# Fitting a nanobody to a Marinobacter protein

The surface this nanobody covers is largely hydrophobic, with phenylalanines, methionines and aliphatic side chains alongside lysines and an asparagine-glycine loop. It belongs to a putative polyhydroxyalkanoic acid system protein from Marinobacter. Every structure and binding verdict here comes from computation, with no experimental measurement behind it.

Target sequence: MSVIDIQRSHSLGQEKARSAADTLADKLASKFGVQSEWQGDRLMLQHNGITGHLDISDTDLRVRIELGMMLRPFKAKIENEIETRIDRVISG

Starting nanobody: EVQLVESGGRLVRTGGSLRLSCAASGYSVSTANEGWFRQAPGKEREVVAAILAVAGLTWYADSVKGRFTISRDNAKNTVYLQMNSLKPEDTAVYYCARPTDDYNKAPTADNVIYWGQGTQVTVSS

Computed backbone of the complex, before any changes:
Amino acid sequence: MSVIDIQRSHSLGQEKARSAADTLADKLASKFGVQSEWQGDRLMLQHNGITGHLDISDTDLRVRIELGMMLRPFKAKIENEIETRIDRVISG
Amino acid sequence: EVQLVESGGRLVRTGGSLRLSCAASGYSVSTANEGWFRQAPGKEREVVAAILAVAGLTWYADSVKGRFTISRDNAKNTVYLQMNSLKPEDTAVYYCARPTDDYNKAPTADNVIYWGQGTQVTVSS
């Protein structure tokens, strides 16, 4: 089982956090081919072998992604890429 | 129509170097997984190297680690395999391949969507 689970605090508030999540989802779609769909405050991410979600609140952002067999050896590299993009979107 | 065309296979001496090219058409290599497989006489086709759409991650079989390098040139829509320190056991037909984009599947020949025609590499002693 290979799970990436990243949580960050932010001071964006709910509305800006939702915009940041959309920006992150666009980058993940471009980089990893995932599709996204909102379900309340959770953005669902889907691709064959890269699935998960992004939860937003007025103070926190959490990304949880499960990786398929082909990607398991690359967990650390993929996690670093996602962390970098999360930090970029919440720093504004 | 998707096509993969390998080139560059030839006879080389042990210790020599060779670069294989795979020109792709019908899709963009920048958004796909790409791989090189080889089939030695009397053996099954095996994966040698792969470059993934995901973050450009690369994978190599243990038998070629440190000697072979996979890369791609998105402007030319071409995938390369640089082979250094060649050994007689590297003798094989080398195939360019586009494996599945389903990351739940193992990276084996059974999960390849498109194959090239193959190019012969022969390493003499």
């Amino acid at each position: 089982m290979s799970v990436i689970d990243i949580q960050r605090s932010h001071s964006l508030g709910q509305e800006k956090a939702r915009s940041a999540a959309d920006t992150l989802a666009d980058k993940l779609a471009s980089k990893f081919g995932v599709q996204s769909e909102w379900q309340g405050d959770r953005l669902m991410l889907q691709h064959n072998g890269i699935t998960g979600h992004l939860d937003i609140s007025d103070t926190d952002l959490r990304v949880r992604i499960e990786l398929g067999m082909m990607l398991r050896p690359f967990k650390a590299k993929i996690e670093n890429e996602i962390e970098t993009r999360i930090d970029r979107v919440i720093s504004g | 129509e998707v096509q993969l065309v390998e080139s560059g296979g030839r006879l080389v001496r042990t210790g020599g170097s060779l670069r294989l090219s795979c020109a792709a058409s019908g899709y963009s290599v920048s958004t796909a997984n790409e791989g090189w497989f080889r089939q030695a006489p009397g053996k099954e086709r095996e994966v040698v190297a792969a470059i993934l759409a995901v973050a450009g991650l690369t994978w190599y079989a243990d038998s070629v680690k440190g000697r072979f390098t996979i890369s791609r040139d998105n402007a030319k829509n071409t995938v390369y395999l640089q082979m250094n320190s060649l050994k007689p056991e590297d003798t094989a037909v080398y195939y360019c391949a586009r494996p599945t984009d389903d990351y739940n599947k193992a990276p084996t020949a059974d999960n390849v969507i498109y194959w090239g025609q193959g190019t012969q590499v022969t390493v003499s002693s």

Numbering runs sequentially along each chain, without an antibody scheme. Each round makes substitutions in the working design, meaning the best binder so far, and is judged against it.

## Round 1: D102T

Problem: What happens when D102T replaces an acidic CDR3 residue with threonine?

Solution: Predicted affinity is lower. The binder's Asp102 rests against the target's loop residue Asn48, whereas the threonine variant cannot be placed reliably. Losing the charge or adding a branch near the backbone may unsettle CDR3. Asp102 stays.

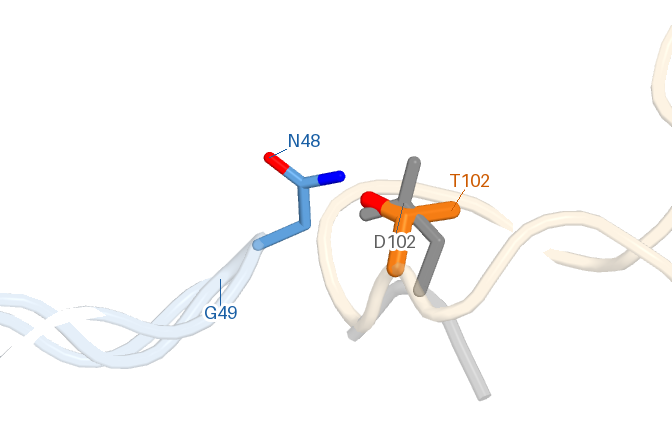
D102T beside target Asn48 and Gly49, with the old side chain in gray, the new one in orange and target residues in blue. The close-ups each come from a single predicted structure, whose polar contacts are dashed; only those that persist from model to model count as bonds in the text.

## Round 2: A55Y

Problem: How does the much larger side chain of A55Y fare in CDR2?

Solution: Predicted affinity is about the same. Ala55 grazes target Lys31 and Phe32, while tyrosine lies against Lys31 and reaches Glu81. There seems to be room for a ring but little reward for it, so alanine remains.

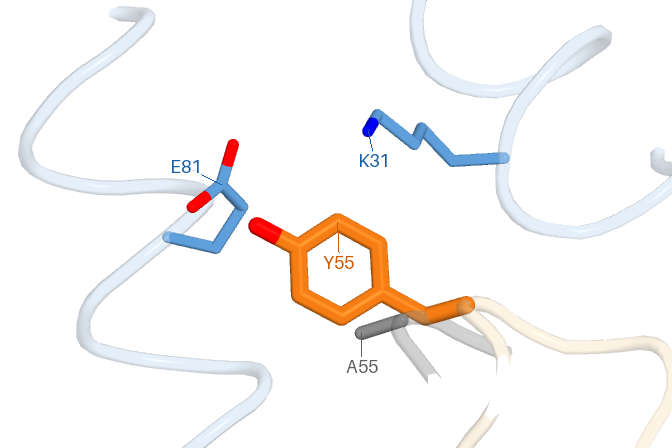
A55Y with target Lys31 and Glu81.

## Round 3: D102H

Problem: What does a histidine ring do in CDR3, through D102H?

Solution: The substitution is computed to be unfavorable. Aspartate's contact with target Asn48 gives way to an uncertain binding mode. Since threonine also falls short, aspartate's charge or compact shape may matter here, and it is retained.

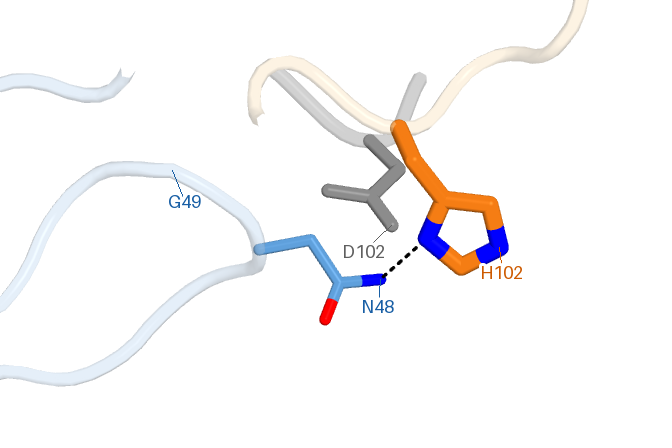
D102H with target Asn48 and Gly49.

## Round 4: V54I

Problem: V54I lengthens a CDR2 side chain by one carbon. How does the complex respond?

Solution: The modelled interface improves. Valine touches target Phe32 and Ile50, and isoleucine keeps both while reaching Leu71, probably filling this hydrophobic patch more completely.

CDR3 adjusts too. Binder Asp101 and Tyr103 gain backbone hydrogen bonds to target Asn48, and binder Ala106 meets target Met69. Meanwhile, binder Asp102 eases off Asn48, and Tyr103 gives up target Gly49 and Ile50. V54I joins the working design.

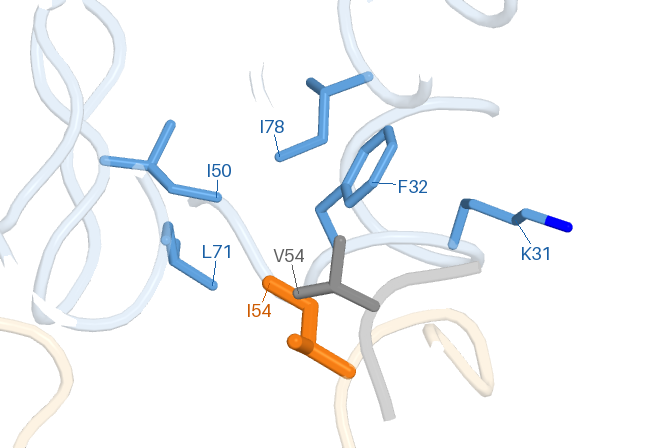
V54I with target Lys31, Phe32, Ile50, Leu71 and Ile78.

## Round 5: K105F

Problem: What follows when K105F trades a CDR3 charge for an aromatic ring?

Solution: The variant is a poorer predicted binder. Lys105 shares a backbone-to-backbone hydrogen bond with target Met70, but phenylalanine only skims Met69 and Met70. The bonds from binder Asp101 and Tyr103 to target Asn48 also disappear, suggesting that the loop shifts. Lysine stays.

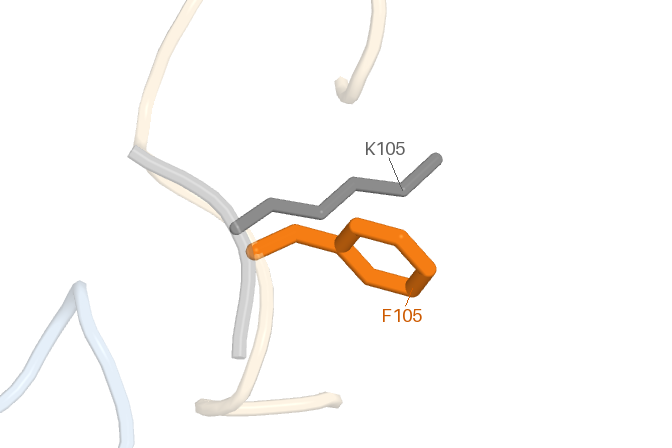
K105F, with no target residue near enough to draw.

## Round 6: L52F

Problem: How does phenylalanine compare with leucine in the CDR2 substitution L52F?

Solution: It is predicted to destabilize the complex severely. Leu52 sits against target Phe74, and with phenylalanine no dependable arrangement emerges. Aromatic rings often pair well, but this one may be too bulky for the space. Leucine is kept.

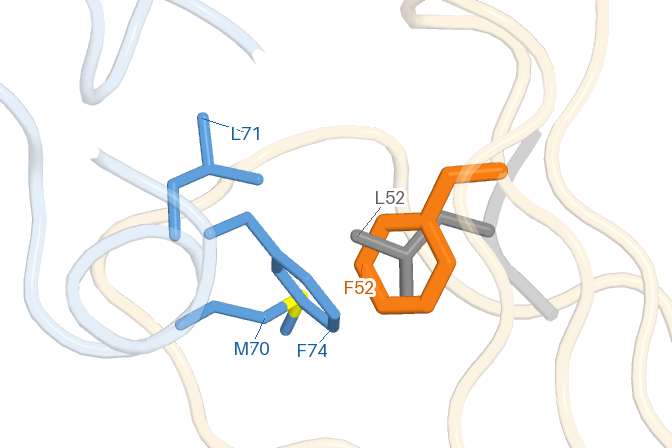
L52F with target Met70, Leu71 and Phe74.

## Round 7: I54V, L57Q and P107T

Problem: What comes of combining I54V and L57Q in CDR2 with P107T in CDR3?

Solution: The modelled interface deteriorates, and the binder sits differently. Position 54 leaves target Phe32, Ile50 and Leu71 for faint contact with Ala29, Ser30 and Gly33. Where Leu57 leans on target Phe74 and Lys77, polar glutamine merely brushes them, along with Lys31 and Phe32. Thr107 loses proline's hold on target Met70. Reduced hydrophobic contact is a plausible cause, though no single substitution can be blamed. None is kept.

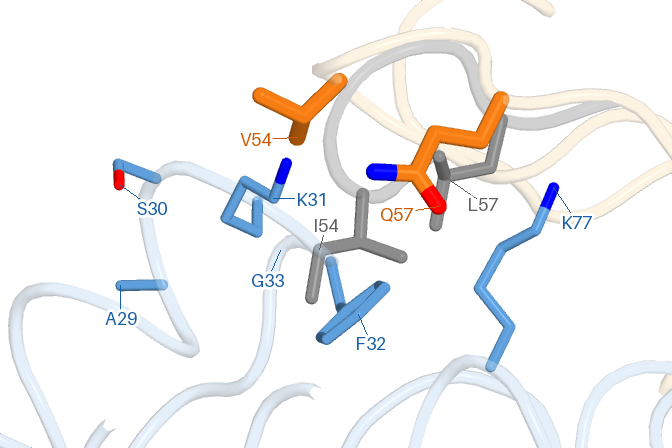
I54V and L57Q, with the old binder laid onto the new pose, beside target Ala29, Ser30, Lys31, Phe32, Gly33 and Lys77.

## Round 8: A55G

Problem: What is the effect of removing a CDR2 methyl group with A55G?

Solution: The change is computed to be roughly neutral. In the working design, Ala55 contacts target Lys31 and Phe32 and forms a main-chain hydrogen bond with Lys31. Glycine keeps only a light touch on Lys31, so those interactions apparently contribute little overall. Alanine remains.

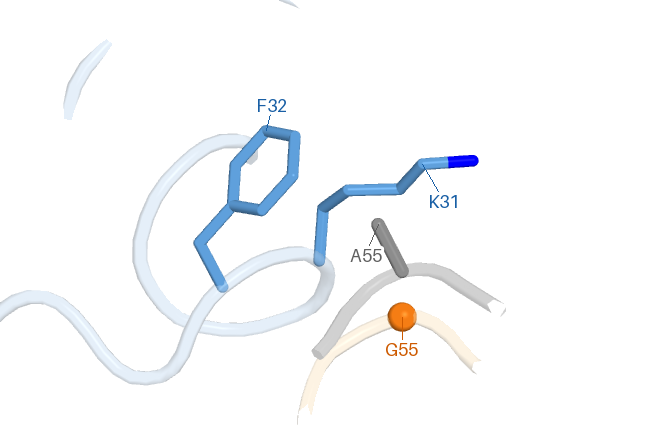
A55G with target Lys31 and Phe32.

## Round 9: L52G, N104L and A106G

Problem: How does L52G in CDR2 fare alongside N104L and A106G in CDR3?

Solution: Predicted affinity is far lower, and the binder finds no convincing placement. The glycines remove side chains that meet the target, Leu52 at Phe74 and Ala106 at Met69, and may loosen both loops. Asn104 only skirts target Asn48, Gly49, Gly68 and Met69, and leucine's effect there cannot be separated out. The set is dropped.

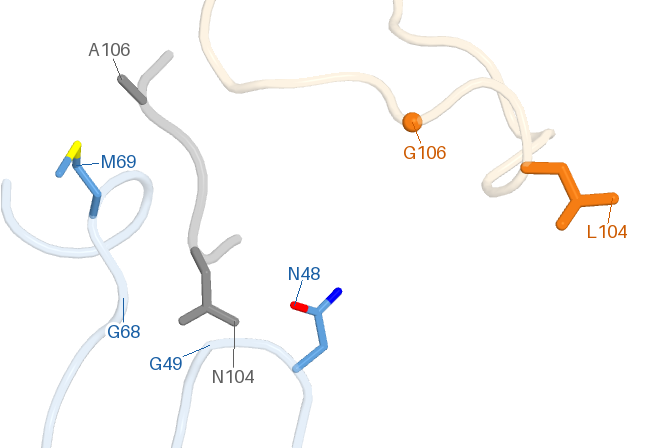
N104L and A106G, laid onto the earlier design's pose, with target Asn48, Gly49, Gly68 and Met69.

## Round 10: L52W, I54Y and D102S

Problem: What do two CDR2 aromatics, L52W and I54Y, do together with D102S in CDR3?

Solution: The combination is computed to be strongly unfavorable, leaving the bound geometry unresolved. Leu52 fits against target Phe74, and Ile54 against Phe32, Ile50 and Leu71, so large rings could crowd that surface. Serine also replaces an aspartate lightly touching target Asn48 and Met70. The working design is unchanged.

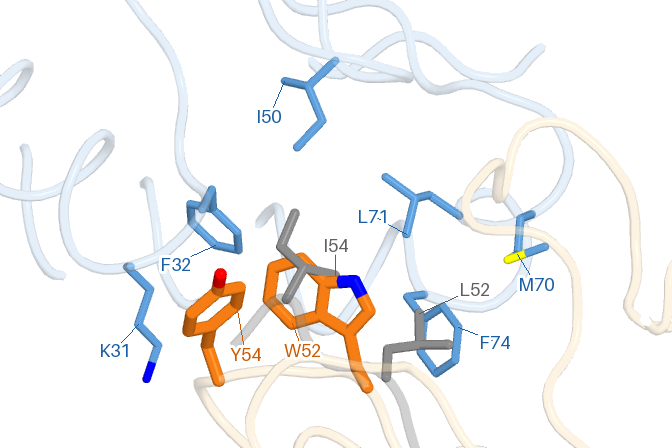
I54Y and L52W, laid onto the earlier design's pose, with target Lys31, Phe32, Ile50, Met70, Leu71 and Phe74.

## Round 11: L52N, I54T and T100L

Problem: What about polar residues in CDR2, L52N and I54T, joined by T100L in CDR3?

Solution: This is a much poorer predicted binder, with no trustworthy docking. Asparagine and threonine would face the oily patch around target Phe74 and Phe32, where shedding water is probably costly. Thr100 has only marginal contact with target Met70, and its replacement's role is unclear. All three are set aside.

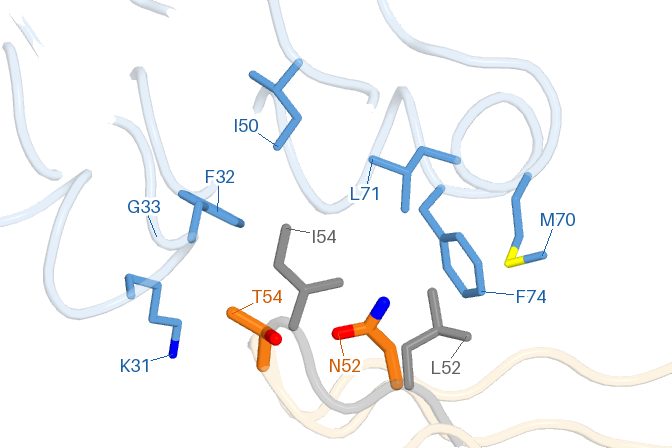
I54T and L52N, laid onto the earlier design's pose, with target Lys31, Phe32, Gly33, Ile50, Met70, Leu71 and Phe74.

## Round 12: A55Q, T58I and Y103N

Problem: Where do A55Q and T58I in CDR2, plus Y103N in CDR3, leave the design?

Solution: Predicted affinity is essentially unchanged. Gln55 still meets target Lys31 and Phe32, without alanine's backbone bond, and position 58 stays at the fringe of target Phe74. Asn103 preserves tyrosine's contacts with target Asn48, Met70 and Leu71 and its backbone bonds to Asn48, Met69 and Met70, adding a bond to Asn48's main chain. The aromatic ring therefore looks dispensable. Nothing is carried forward.

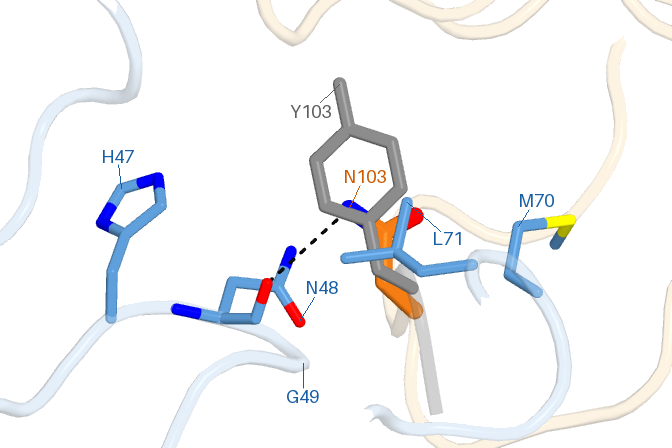
Y103N with target His47, Asn48, Gly49, Met70 and Leu71.

## Round 13: N33G, L52I and A55G

Problem: How does N33G in CDR1 combine with L52I and A55G in CDR2?

Solution: The modelled interface deteriorates sharply, and the binder's position becomes uncertain. Beforehand, Asn33 grazes target Met70, Leu52 meets Phe74, and Ala55 lies against Lys31 and Phe32. A55G alone is neutral, which points toward the other substitutions or their combination with it. None is adopted.

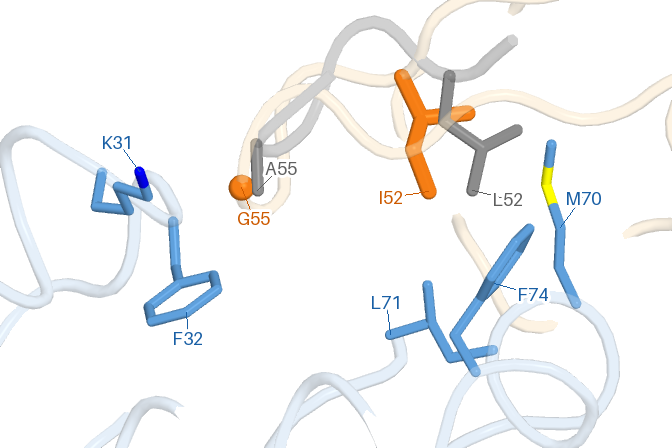
L52I and A55G, laid onto the earlier design's pose, with target Lys31, Phe32, Met70, Leu71 and Phe74.

## Round 14: L57G

Problem: What happens when L57G puts glycine in CDR2?

Solution: Predicted affinity is much lower. Leu57 presses against target Phe74 and Lys77, while the glycine variant yields no credible complex. Lost nonpolar contact is a likely reason, perhaps compounded by a floppier backbone. Leucine stays.

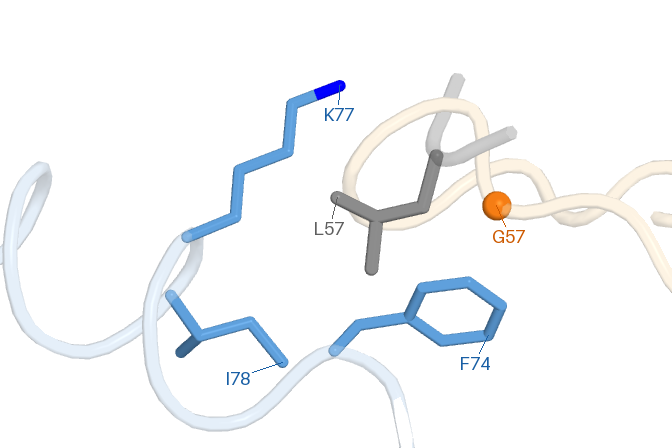
L57G with target Phe74, Lys77 and Ile78.

## Round 15: K105M

Problem: K105M keeps a long, flexible CDR3 side chain but removes its charge. What is the result?

Solution: It is predicted to destabilize the complex. As with phenylalanine, lysine's backbone bond to target Met70 gives way to glancing contact with Met69 and Met70, and binder Asp101 and Tyr103 lose their bonds to target Asn48. Similar length seems insufficient to hold the loop in place, and lysine remains.

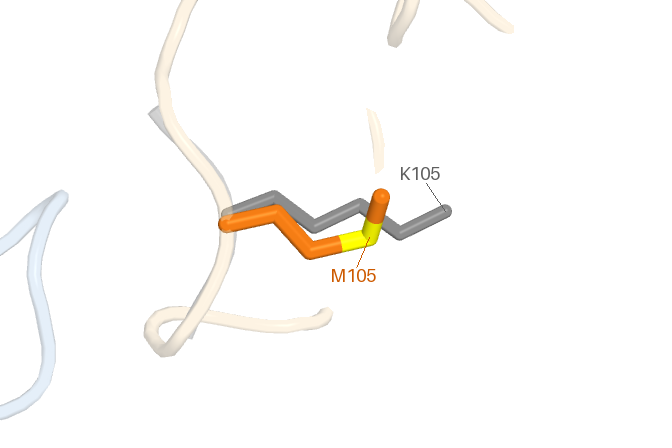
K105M, with no target residue near enough to draw.

## Round 16: Y103L, K105Y and P107L

Problem: How does CDR3 respond to Y103L, K105Y and P107L together?

Solution: The variant is a better predicted binder. Leu103 retains the contacts with target Asn48, Met70 and Leu71 and the backbone bonds to Asn48, Met69 and Met70. Tyr105 keeps the main-chain bond to Met70, so that bond does not require a positive charge. Leu107 takes over proline's contact with Met70, while binder Leu57 lets go of target Lys77.

These nearly unchanged contacts do not explain the gain, and no substitution can be credited alone. All three enter the working design.

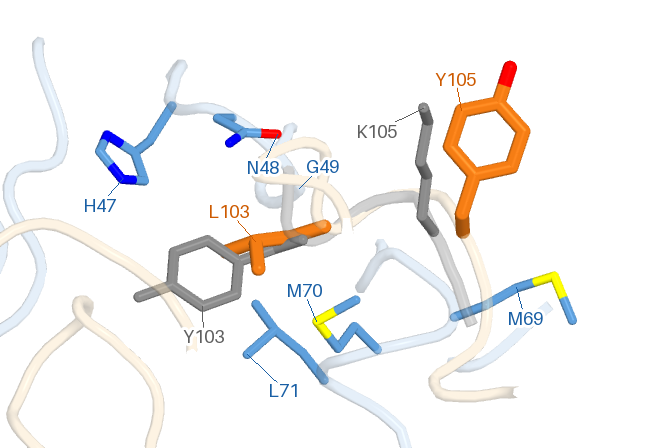
Y103L and K105Y with target His47, Asn48, Gly49, Met69, Met70 and Leu71.

## Round 17: N33S, L57M and L103I

Problem: What results from N33S, L57M and L103I, one in each CDR?

Solution: Together they are computed to be highly unfavorable, with no well-defined binding mode. In the working design, Asn33 brushes target Met70, Leu57 covers Phe74, and Leu103 bonds through its backbone to Asn48, Met69 and Met70. Isoleucine's branch near the backbone could disturb those bonds, or methionine could fit Phe74 less well, but neither is tested alone. The set is discarded.

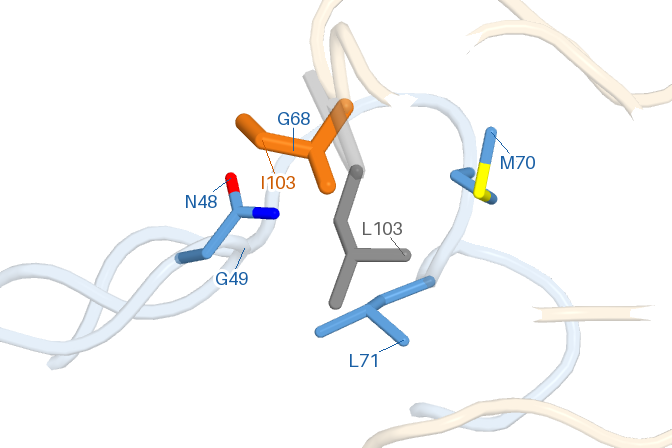
L103I, laid onto the earlier design's pose, with target Asn48, Gly49, Gly68, Met70 and Leu71.

## Round 18: N33V, L52I and P99H

Problem: How do N33V in CDR1, L52I in CDR2 and P99H in CDR3 fare?

Solution: Predicted affinity is lower. Val33 and His99 settle against target Met70, which their predecessors only graze, and Val33 also reaches Phe74. Ile52 keeps target Phe74 but loses leucine's contact with Met70.

Binder Asp101 and Leu103 lose their existing hydrogen bonds to target Asn48, and Leu103 no longer nestles against it, bonding to its main chain instead. That rearrangement may outweigh the added packing. The working design stands.

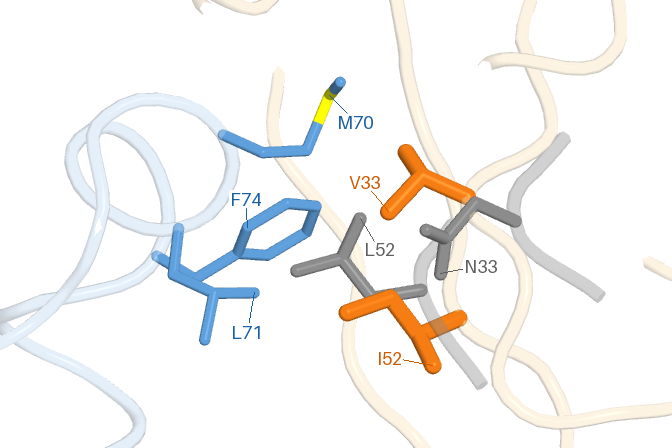
L52I and N33V, with the old binder laid onto the new pose, beside target Met70, Leu71 and Phe74.

## The resulting design

The best design in the series comes from round 16 and carries V54I, Y103L, K105Y and P107L. It is a far better predicted binder than the start, with moderate confidence in its modelled interface.

Final sequence: EVQLVESGGRLVRTGGSLRLSCAASGYSVSTANEGWFRQAPGKEREVVAAILAIAGLTWYADSVKGRFTISRDNAKNTVYLQMNSLKPEDTAVYYCARPTDDLNYALTADNVIYWGQGTQVTVSS

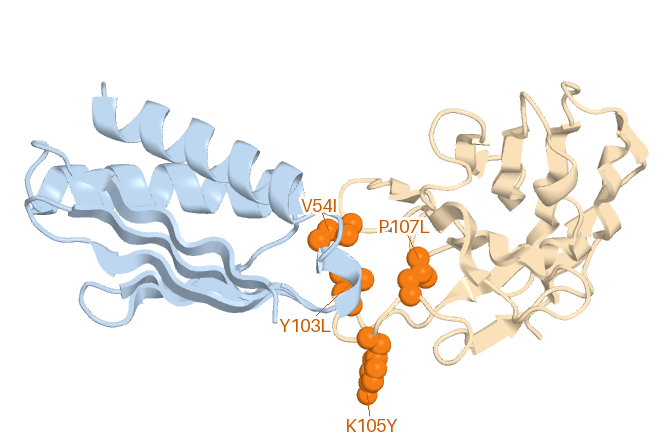
The whole final complex, with the target in pale blue, the binder in pale orange and side chains that differ from the start as orange spheres.

## What this target wants from a binder

The predictions favor medium-sized aliphatic side chains in CDR2. Binder Leu52 and Leu57 gather around target Phe74, supported by Trp59, which also meets target Pro73. Isoleucine is preferred to valine at position 54, facing target Phe32. Position 55 is permissive, accepting glycine or tyrosine with little change.

In CDR3, they favor a loop that preserves backbone hydrogen bonds: binder Asp101 and Leu103 to target Asn48, Leu103 to Met69 and Met70, and Tyr105 to Met70. Leu103, Tyr105 and Leu107 do well as a set, with Ala106 against target Met69. At position 102, aspartate is preferred to threonine or histidine.

The predictions argue against phenylalanine at binder position 52, glycine at 57, and phenylalanine or methionine alone at 105. Combinations that put bulky or polar residues at 52 and 54 also fare badly. Extra hydrophobic contact appears most useful when it fits the available space and leaves the hydrogen bonds to target Asn48 intact.